User: The target is a SnoaL-like domain-containing protein from Actinomycetes: MNAPTDRADLIELLSRYADIADLKEFTELPGLVFTDPLTLDFESVADIPPMTTPLDDYLEIIRASFAPFTATHHAITGHVIGIDGDRATIHAHVRAEHWLSEEFTGGGPNRWLVVGFYDNEAVRTADGWRLDRVKLTATYQENAHLSGAALAAGQAR
The starting binder is an antibody Fv: VH: EVQLQQSGTVLARPGASVKMSCEASGYTSTLDFAHWLKKRPGQGLEWIGTIWLRTGTSSYNQRFKGKAKLTAVTSTSTAYMELSSLTNEDSAVYYCTRVNLLSASGQAFEYWGQGTTLTVSS VL: DIQMTQTTSSLSASLGDRVTISCRASQDVDDKLTWYQQKPDGTVKLLIYYAFVLHSGVPSRFSGSGSGTDYSLTISNLEQEDVANYFCQQSRNGKWTFGGGTKLEIK

Backbone model:
């Protein structure tokens, strides 16, 4: 009653996660994707410790961080899913591209690339599966310095 | 301009505890993080731990677990570090740095306090 | 832990000189390498992050280079205000470690 449907729902959950960023949809999708609060582990890319945070605080980070990008694209593939009752693990590959407008790069490279893995956790709620833990491990990046410049540019607006 | 003011010099006895502070003034964001660093003469800096001021969530260098405790008060933009069970090895200058995740230098320690000197002697 | 080594502990140079300060990591830090300046009065300033990006307000005579395990800070056209201790820091794995520093003096 659960494994094939659960796998499909969990794969879609990560696709909706990518849509939050790539469509800059910060109103409806976040409540369909995440628990409140959730645990974030972006230590590999942001040099901050893993932390449990209210959903609204996480959304402030995403909204501000993605505002200066003219486009982003998160390709998430290769899902390896473990289901144990009302909990699940989702390992997936990610290739994430972020493009800044030329006004913020001064004529230099404008694409920030992150290649790596998500190792996420989910819980079954009354309204479906939700991510309660997100971990991104970057294995390769191009122009990683643009993440700082993008944040500064977005904050100045 | 962001400025960090750390609390003053501390003289302490072995076995005591000390709590030092780091207050920011100027514009900061809700994504304000504080790092604490230890500097002993003739040695490089050591990272002690990090705290997210808004939530109190903290992470520690394993070498300082049980030695250091980080807390914060967001209304005053102040980070605190308590060092317990002091020994002569704890005698050092302790720096506070503050980082805004939304700054261009987000992976670097952009703002530094003046340091707090702790001397532990019997 | 990734160990950071600055083998030159002090350096003397003349005004107008070009100096280079080296920093070596025990393993690849993927350009997550930062340079700081500590003035004699103890104040610390961020100079360069991501190995080569100049922080806002830092004079263009400062530059960073290198990759992998070997990184350098270069100061061209040395000025009296450049008398300071220069140290590197890596942040590859979220555990920050620091070089021991290189004191720069004007002779």
């Amino acid at each position: 009653m659960n494994a094939p449907t659960d796998r499909a729902d969990l794969i879609e959950l990560l696709s909706r996660y990518a849509d939050i960023a790539d469509l800059k949809e910060f109103t409806e999708l976040p409540g369909l994707v995440f628990t409140d609060p959730l645990t974030l582990d972006f230590e590999s890319v942001a040099d901050i410790p893993p932390m449990t945070t209210p959903l609204d605080d996480y959304l402030e980070i995403i909204r501000a961080s993605f505002a200066p990008f003219t486009a982003t694209h998160h390709a998430i593939t290769g899902h390896v899913i473990g289901i144990d009752g009302d909990r699940a693990t989702i390992h997936a590959h990610v290739r994430a591209e972020h493009w800044l407008s030329e006004e913020f790069t001064g004529g230099g490279p404008n694409r920030w690339l992150v290649v790596g893995f998500y190792d996420n956790e989910a819980v079954r709620t009354a309204d479906g599966w939700r991510l309660d833990r997100v971990k991104l491990t970057a294995t390769y990046q191009e122009n990683a310095h643009l993440s700082g410049a993008a944040l500064a540019a977005g904050q100045a607006r | 301009e962001v400025q960090l003011q750390q609390s003053g010099t501390v003289l302490a006895r072995p076995g005591a505890s000390v709590k030092m502070s780091c207050e920011a003034s100027g514009y900061t964001s809700t994504l304000d993080f504080a790092h604490w660093l230890k500097k002993r003469p003739g040695q490089g800096l050591e990272w002690i731990g990090t705290i997210w001021l808004r939530t109190g969530t903290s992470s520690y260098n394993q070498r300082f677990k049980g030695k250091a405790k980080l807390t914060a008060v967001t209304s005053t933009s102040t980070a605190y570090m308590e060092l317990s069970s002091l020994t002569n090895e704890d005698s050092a200058v302790y720096y506070c740095t503050r980082v805004n995740l939304l700054s261009a230098s987000g992976q670097a320690f952009e703002y530094w306090g003046q340091g707090t000197t702790l001397t532990v002697s019997s | 832990d990734i160990q950071m080594t600055q083998t030159t502990s002090s350096l003397s140079a003349s005004l107008g000189d070009r100096v280079t300060i080296s920093c070596r990591a025990s393993q690849d830090v993927d350009d997550k390498l930062t340079w700081y300046q500590q003035k004699p009065d103890g104040t610390v300033k961020l100079l360069i992050y991501y190995a080569f990006v100049l922080h806002s307000g830092v004079p263009s005579r400062f530059s960073g280079s290198g990759s992998g395990t070997d990184y350098s800070l270069t100061i061209s056209n040395l000025e009296q205000e450049d008398v300071a201790n220069y140290f590197c820091q890596q942040s590859r794995n979220g555990k920050w470690t620091f070089g021991g520093g290189t004191k720069l003096e004007i002779k």
Where do they meet?

Advisor: Numbering each chain sequentially, the heavy-chain loops cover target I48, P49, M51 and the helix bearing D57, E60 and I61. The light-chain loops meet target S44, D47, A144 and H145. All structures and outcomes here are predicted, not measured.

User: Is heavy-chain L31F harmful or helpful?

Advisor: Very helpful, the prediction says. In CDR-H1, leucine touches only target I61, while phenylalanine also lies against D57 and E60. The broader ring probably covers this helix better. Heavy-chain L102 also gains target I61, although heavy-chain T30 loses its hydrogen bond to target E60. This becomes the running best.

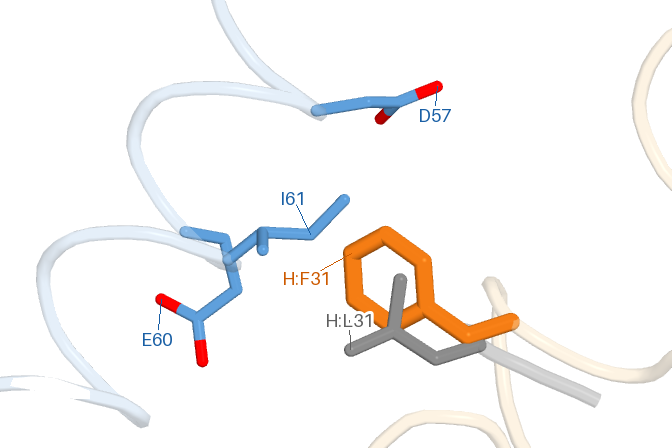
Heavy-chain L31F beside target D57, E60 and I61, with the old side chain gray, the new one orange and target residues blue. The close-ups each come from a single predicted structure, whose polar contacts are dashed; the discussion ignores those that don't recur across predictions.

User: Next is heavy-chain W52F+Q107G with light-chain A51G+N93G. Should I worry about binding?

Advisor: Yes, it is predicted to worsen. Heavy-chain F52 keeps target M51 but gives up T53, P54 and D57. Heavy-chain G107 replaces glutamine's hydrogen bond to the target V45 backbone with one from its own backbone to D47. Neither light-chain position has much contact before or after. No single mutation can be blamed, and the running best stands.

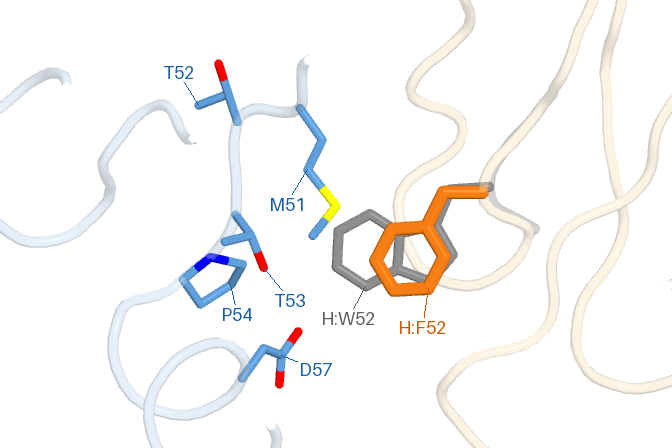
Heavy-chain W52F beside target M51, T53, P54 and D57.

User: What verdict would you give light-chain K32R?

Advisor: Neutral; predicted binding is about flat. Arginine in CDR-L1 keeps the salt bridge to target D47, but loses lysine's close fit against it and the hydrogen bond to the S44 backbone. The positive charge may be what matters. Lysine stays.

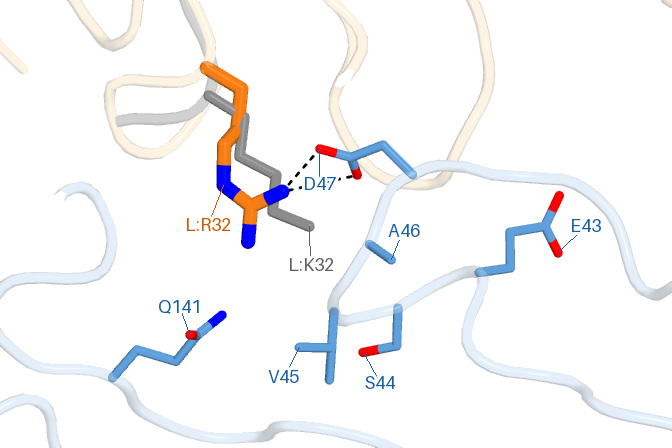
Light-chain K32R beside target S44 and D47.

User: Is binding lower or higher after heavy-chain A104Q?

Advisor: Much lower, as modelled. This CDR-H3 alanine nestles against target G148 and A152, whereas glutamine keeps only A152. So close an approach to a helix probably suits a small side chain.

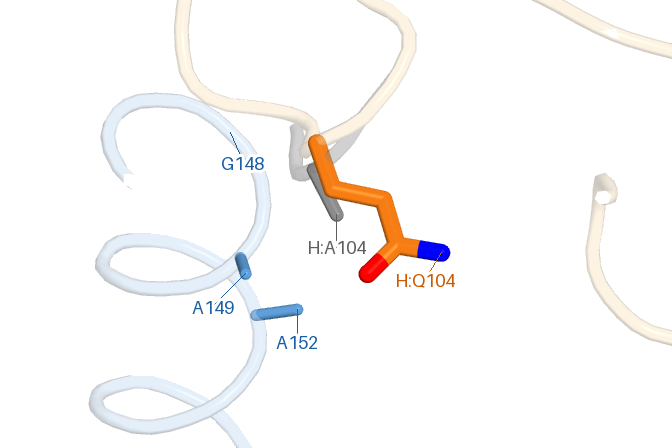
Heavy-chain A104Q beside target G148, A149 and A152.

User: Suppose the running best gets heavy-chain F31L+Q107W and light-chain F52L+G94T. What happens?

Advisor: Predicted binding falls sharply. Beforehand, heavy-chain F31 covers the target's I61 helix, heavy-chain Q107 meets target V45 and D47, light-chain F52 touches target H145, and light-chain G94 grazes the surface. The variant cannot be placed reliably, so its contacts and the culprit are unknown.

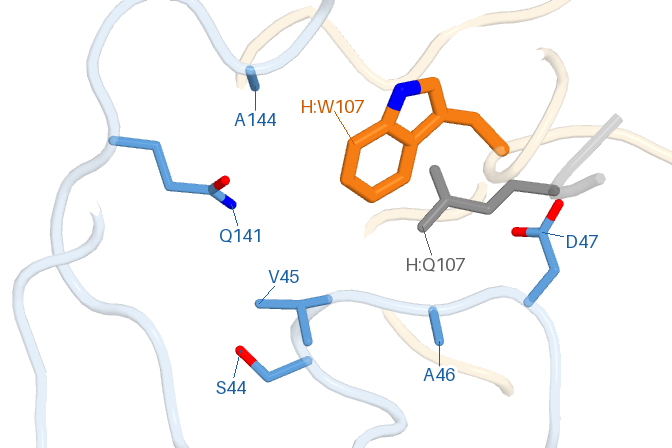
Heavy-chain Q107W with target V45, D47 and Q141.

User: Does light-chain Y50T help or harm?

Advisor: It is predicted to do great harm. The CDR-L2 tyrosine rests on target A144 and H145, and with threonine no dependable bound arrangement emerges. A short, branched side chain probably cannot replace the ring's reach.

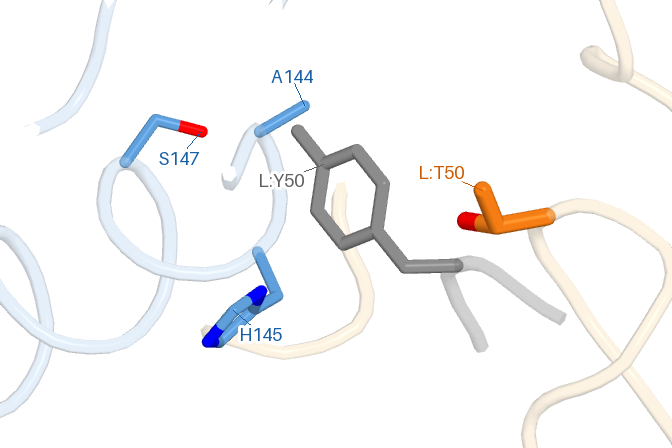
Light-chain Y50T with target A144, H145 and S147.

User: Should heavy-chain F33A+L101I with light-chain F52L+N93A worry me?

Advisor: Yes, binding is expected to be far weaker. In the running best, heavy-chain F33 touches target M51, and heavy-chain L101 touches target I48 and I61. Light-chain F52 meets target H145, while light-chain N93 is peripheral. Lost hydrophobic coverage is a plausible cause, but the new complex is too uncertain to tell.

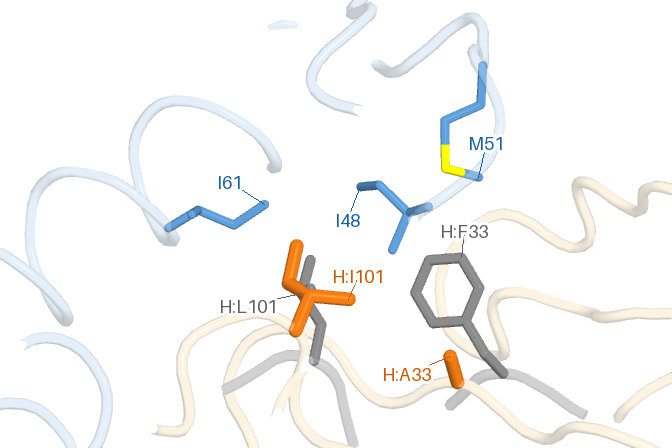
Heavy-chain F33A+L101I with target I48, M51 and I61.

User: What is your verdict on heavy-chain S103L?

Advisor: Strongly unfavourable; computed binding goes down. The CDR-H3 serine only brushes target L151. Leucine reaches target F66, but the binder shifts: heavy-chain F31 and W52 lose target D57, and heavy-chain L101 loses target I61. The new contact seems to come at the expense of the wider fit.

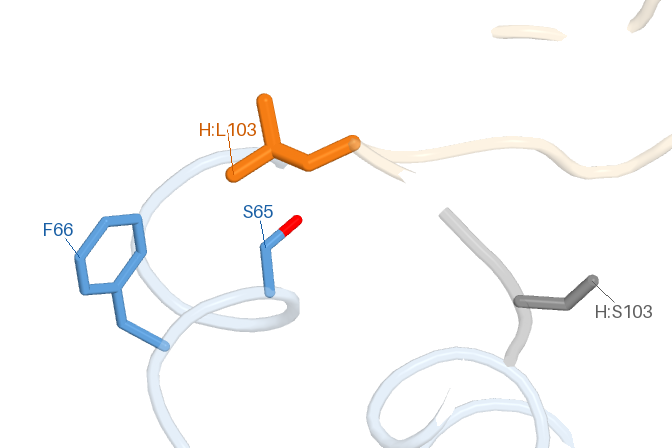
Heavy-chain S103L beside target S65 and F66, with the old binder laid onto the new pose.

User: Does heavy-chain L102D leave binding lower or higher?

Advisor: Far lower, by prediction. Leucine in CDR-H3 sits among target I61, A64 and L151. The aspartate variant has no trustworthy placement, but burying a charge among those nonpolar side chains would probably be costly.

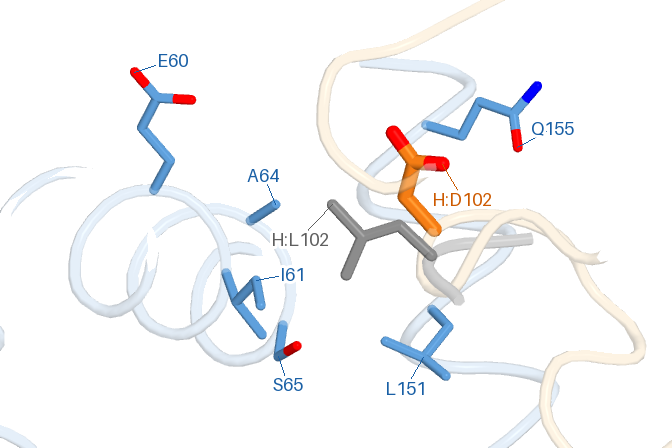
Heavy-chain L102D with target I61, A64 and L151.

User: What happens if I introduce light-chain V53Y?

Advisor: Modelled binding decreases greatly. Like valine, tyrosine touches target H145, and it adds a hydrogen bond there. Heavy-chain T57 and light-chain W96 gain contacts too. However, heavy-chain F31 loses target D57, heavy-chain L102 loses target I61, and light-chain K32 fits less closely against target D47. The bulkier CDR-L2 residue may unsettle more valuable contacts than it creates.

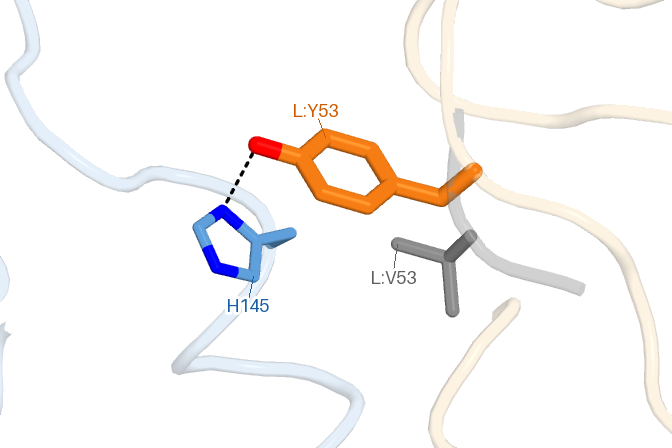
Light-chain V53Y beside target H145.

User: Is heavy-chain T57L+L102F with light-chain V53Y+S91N harmful or helpful?

Advisor: Very harmful, according to the prediction. Heavy-chain L57 keeps target M51, while heavy-chain F102 trades target I61 for Q155. Light-chain Y53 and N91 hydrogen-bond to target H145 and D47 respectively. Elsewhere, heavy-chain F33 loses target M51, and heavy-chain W52 and R54 no longer press against target D57. Light-chain V53Y fares badly alone and may contribute here. The running best still carries only heavy-chain L31F.

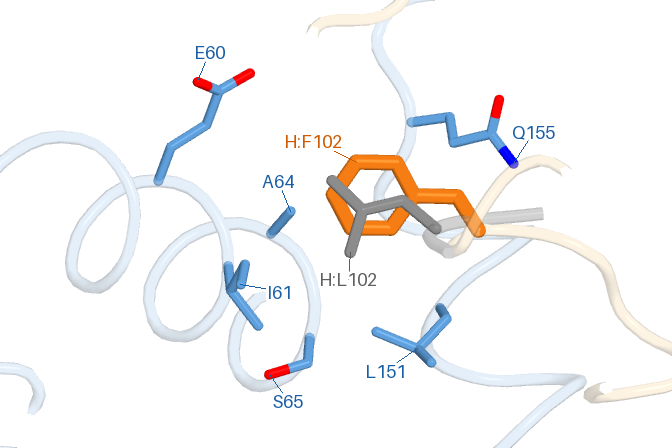
Heavy-chain L102F beside target I61, A64, L151 and Q155.

User: This round is heavy-chain W52F alone. Should I be worried?

Advisor: No, it is expected to enhance binding. The smaller CDR-H2 ring again keeps target M51 and drops T53, P54 and D57, while heavy-chain F33 gains target I48 and P49. Less bulk may let that neighbour settle against the target loop. The loss in round two therefore seems to involve the accompanying mutations. This is the new running best.

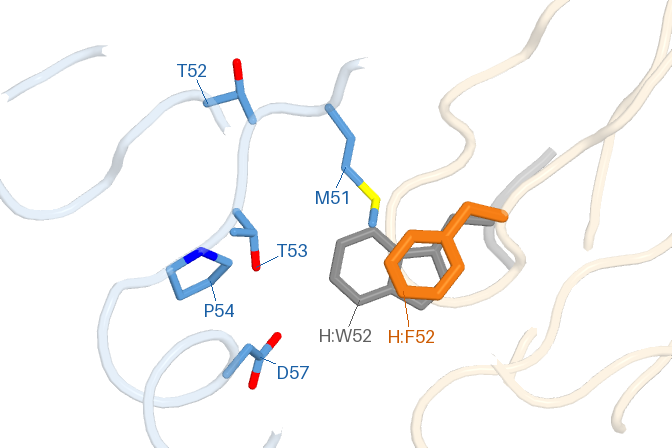
Heavy-chain W52F beside target M51, T53, P54 and D57.

User: How would you judge heavy-chain N100D with light-chain K32R+N93G+W96Y?

Advisor: Favourable; predicted binding goes up. Heavy-chain position 100 has no stable target contact either way. Light-chain R32 holds target S44 and D47 as lysine does, light-chain G93 keeps a backbone hydrogen bond to target D47, and light-chain Y96 skims that aspartate as tryptophan does. These contacts do not explain the gain, and no one mutation earns the credit. All four join the running best.

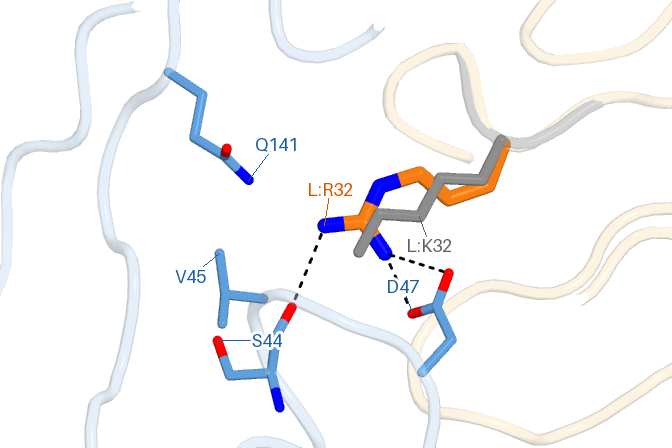
Light-chain K32R beside target S44, V45 and D47.

User: Is binding lower or higher with light-chain S91R?

Advisor: Lower, as computed. The CDR-L3 serine hardly reaches target D47, whereas arginine forms a salt bridge with it. Light-chain R32 already pairs with that aspartate, so another large cation may bring crowding or repulsion. Serine stays.

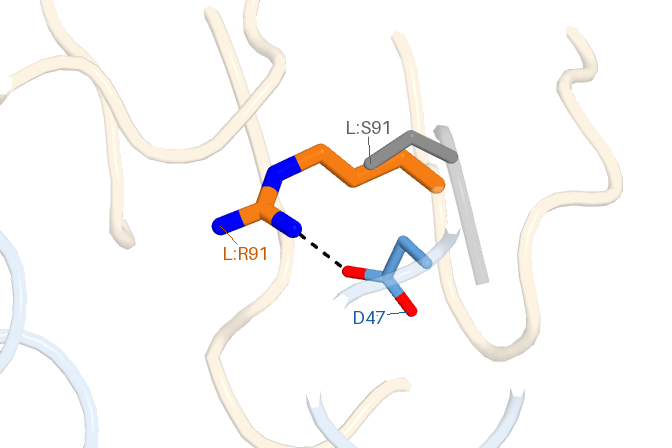
Light-chain S91R beside target D47.

User: Say I introduce heavy-chain F52M. What happens to binding?

Advisor: It is predicted to stay about level. Methionine touches target M51 just as phenylalanine does, and light-chain S91 gains a hydrogen bond to target D47. A hydrophobic side chain smaller than tryptophan seems sufficient, aromatic or not. The running best keeps phenylalanine.

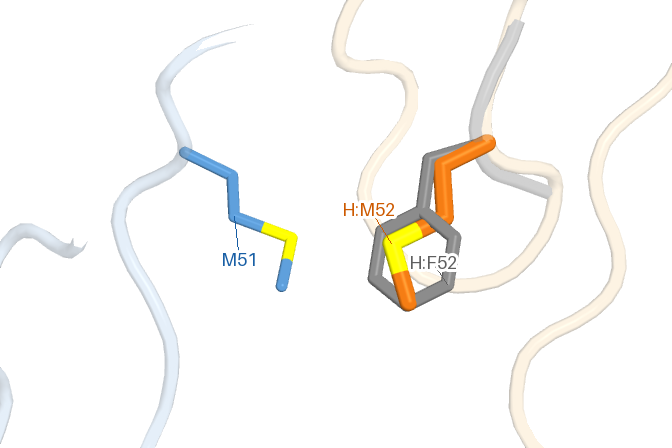
Heavy-chain F52M beside target M51.

User: Is heavy-chain F31L helpful or harmful?

Advisor: Harmful, the prediction suggests. Leucine keeps target I61 but loses D57 and E60, and heavy-chain L102 loses target I61 and A64. Gains elsewhere, including a salt bridge from heavy-chain R54 to target E60, apparently do not compensate. This agrees with round one, and phenylalanine stays.

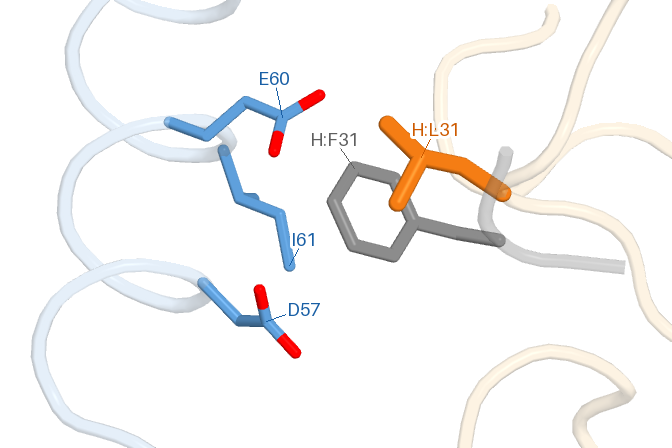
Heavy-chain F31L beside target D57, E60 and I61.

User: Which design is best overall?

Advisor: The one carrying heavy-chain L31F+W52F+N100D and light-chain K32R+N93G+W96Y. It is predicted to bind far better than the start, with a confidently modelled interface.

Its sequence is: VH: EVQLQQSGTVLARPGASVKMSCEASGYTSTFDFAHWLKKRPGQGLEWIGTIFLRTGTSSYNQRFKGKAKLTAVTSTSTAYMELSSLTNEDSAVYYCTRVDLLSASGQAFEYWGQGTTLTVSS VL: DIQMTQTTSSLSASLGDRVTISCRASQDVDDRLTWYQQKPDGTVKLLIYYAFVLHSGVPSRFSGSGSGTDYSLTISNLEQEDVANYFCQQSRGGKYTFGGGTKLEIK

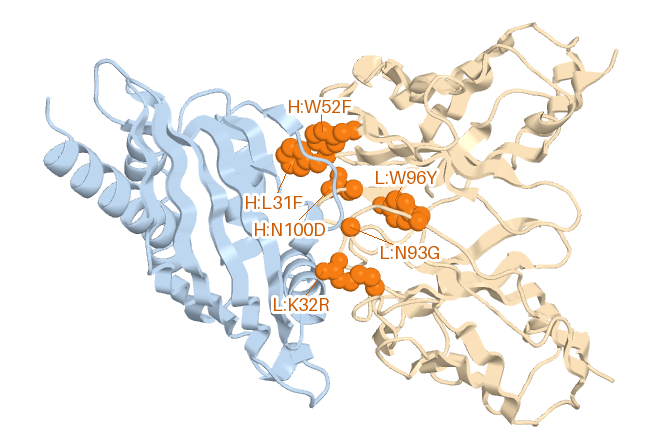
The whole final complex, with the target pale blue, the binder pale orange and side chains that differ from the start as orange spheres.

User: So what does this target want from a binder?

Advisor: The predictions favour a closely fitted hydrophobic heavy-chain surface. That means phenylalanine at heavy-chain 31 over target D57, E60 and I61, with heavy-chain L101 and L102 also meeting target I61. Heavy-chain F33 covers target I48, P49 and M51, helped by phenylalanine or methionine rather than tryptophan at heavy-chain 52. Heavy-chain 103 and 104 do better small.

On the light-chain side, they favour lysine or arginine at 32 to pair with target D47, and light-chain Y50 and a compact V53 against target H145.

They disfavour aspartate at heavy-chain 102, arginine at light-chain 91, and extra bulk at heavy-chain 103 or light-chain 53, where a new contact comes with the loss of established ones.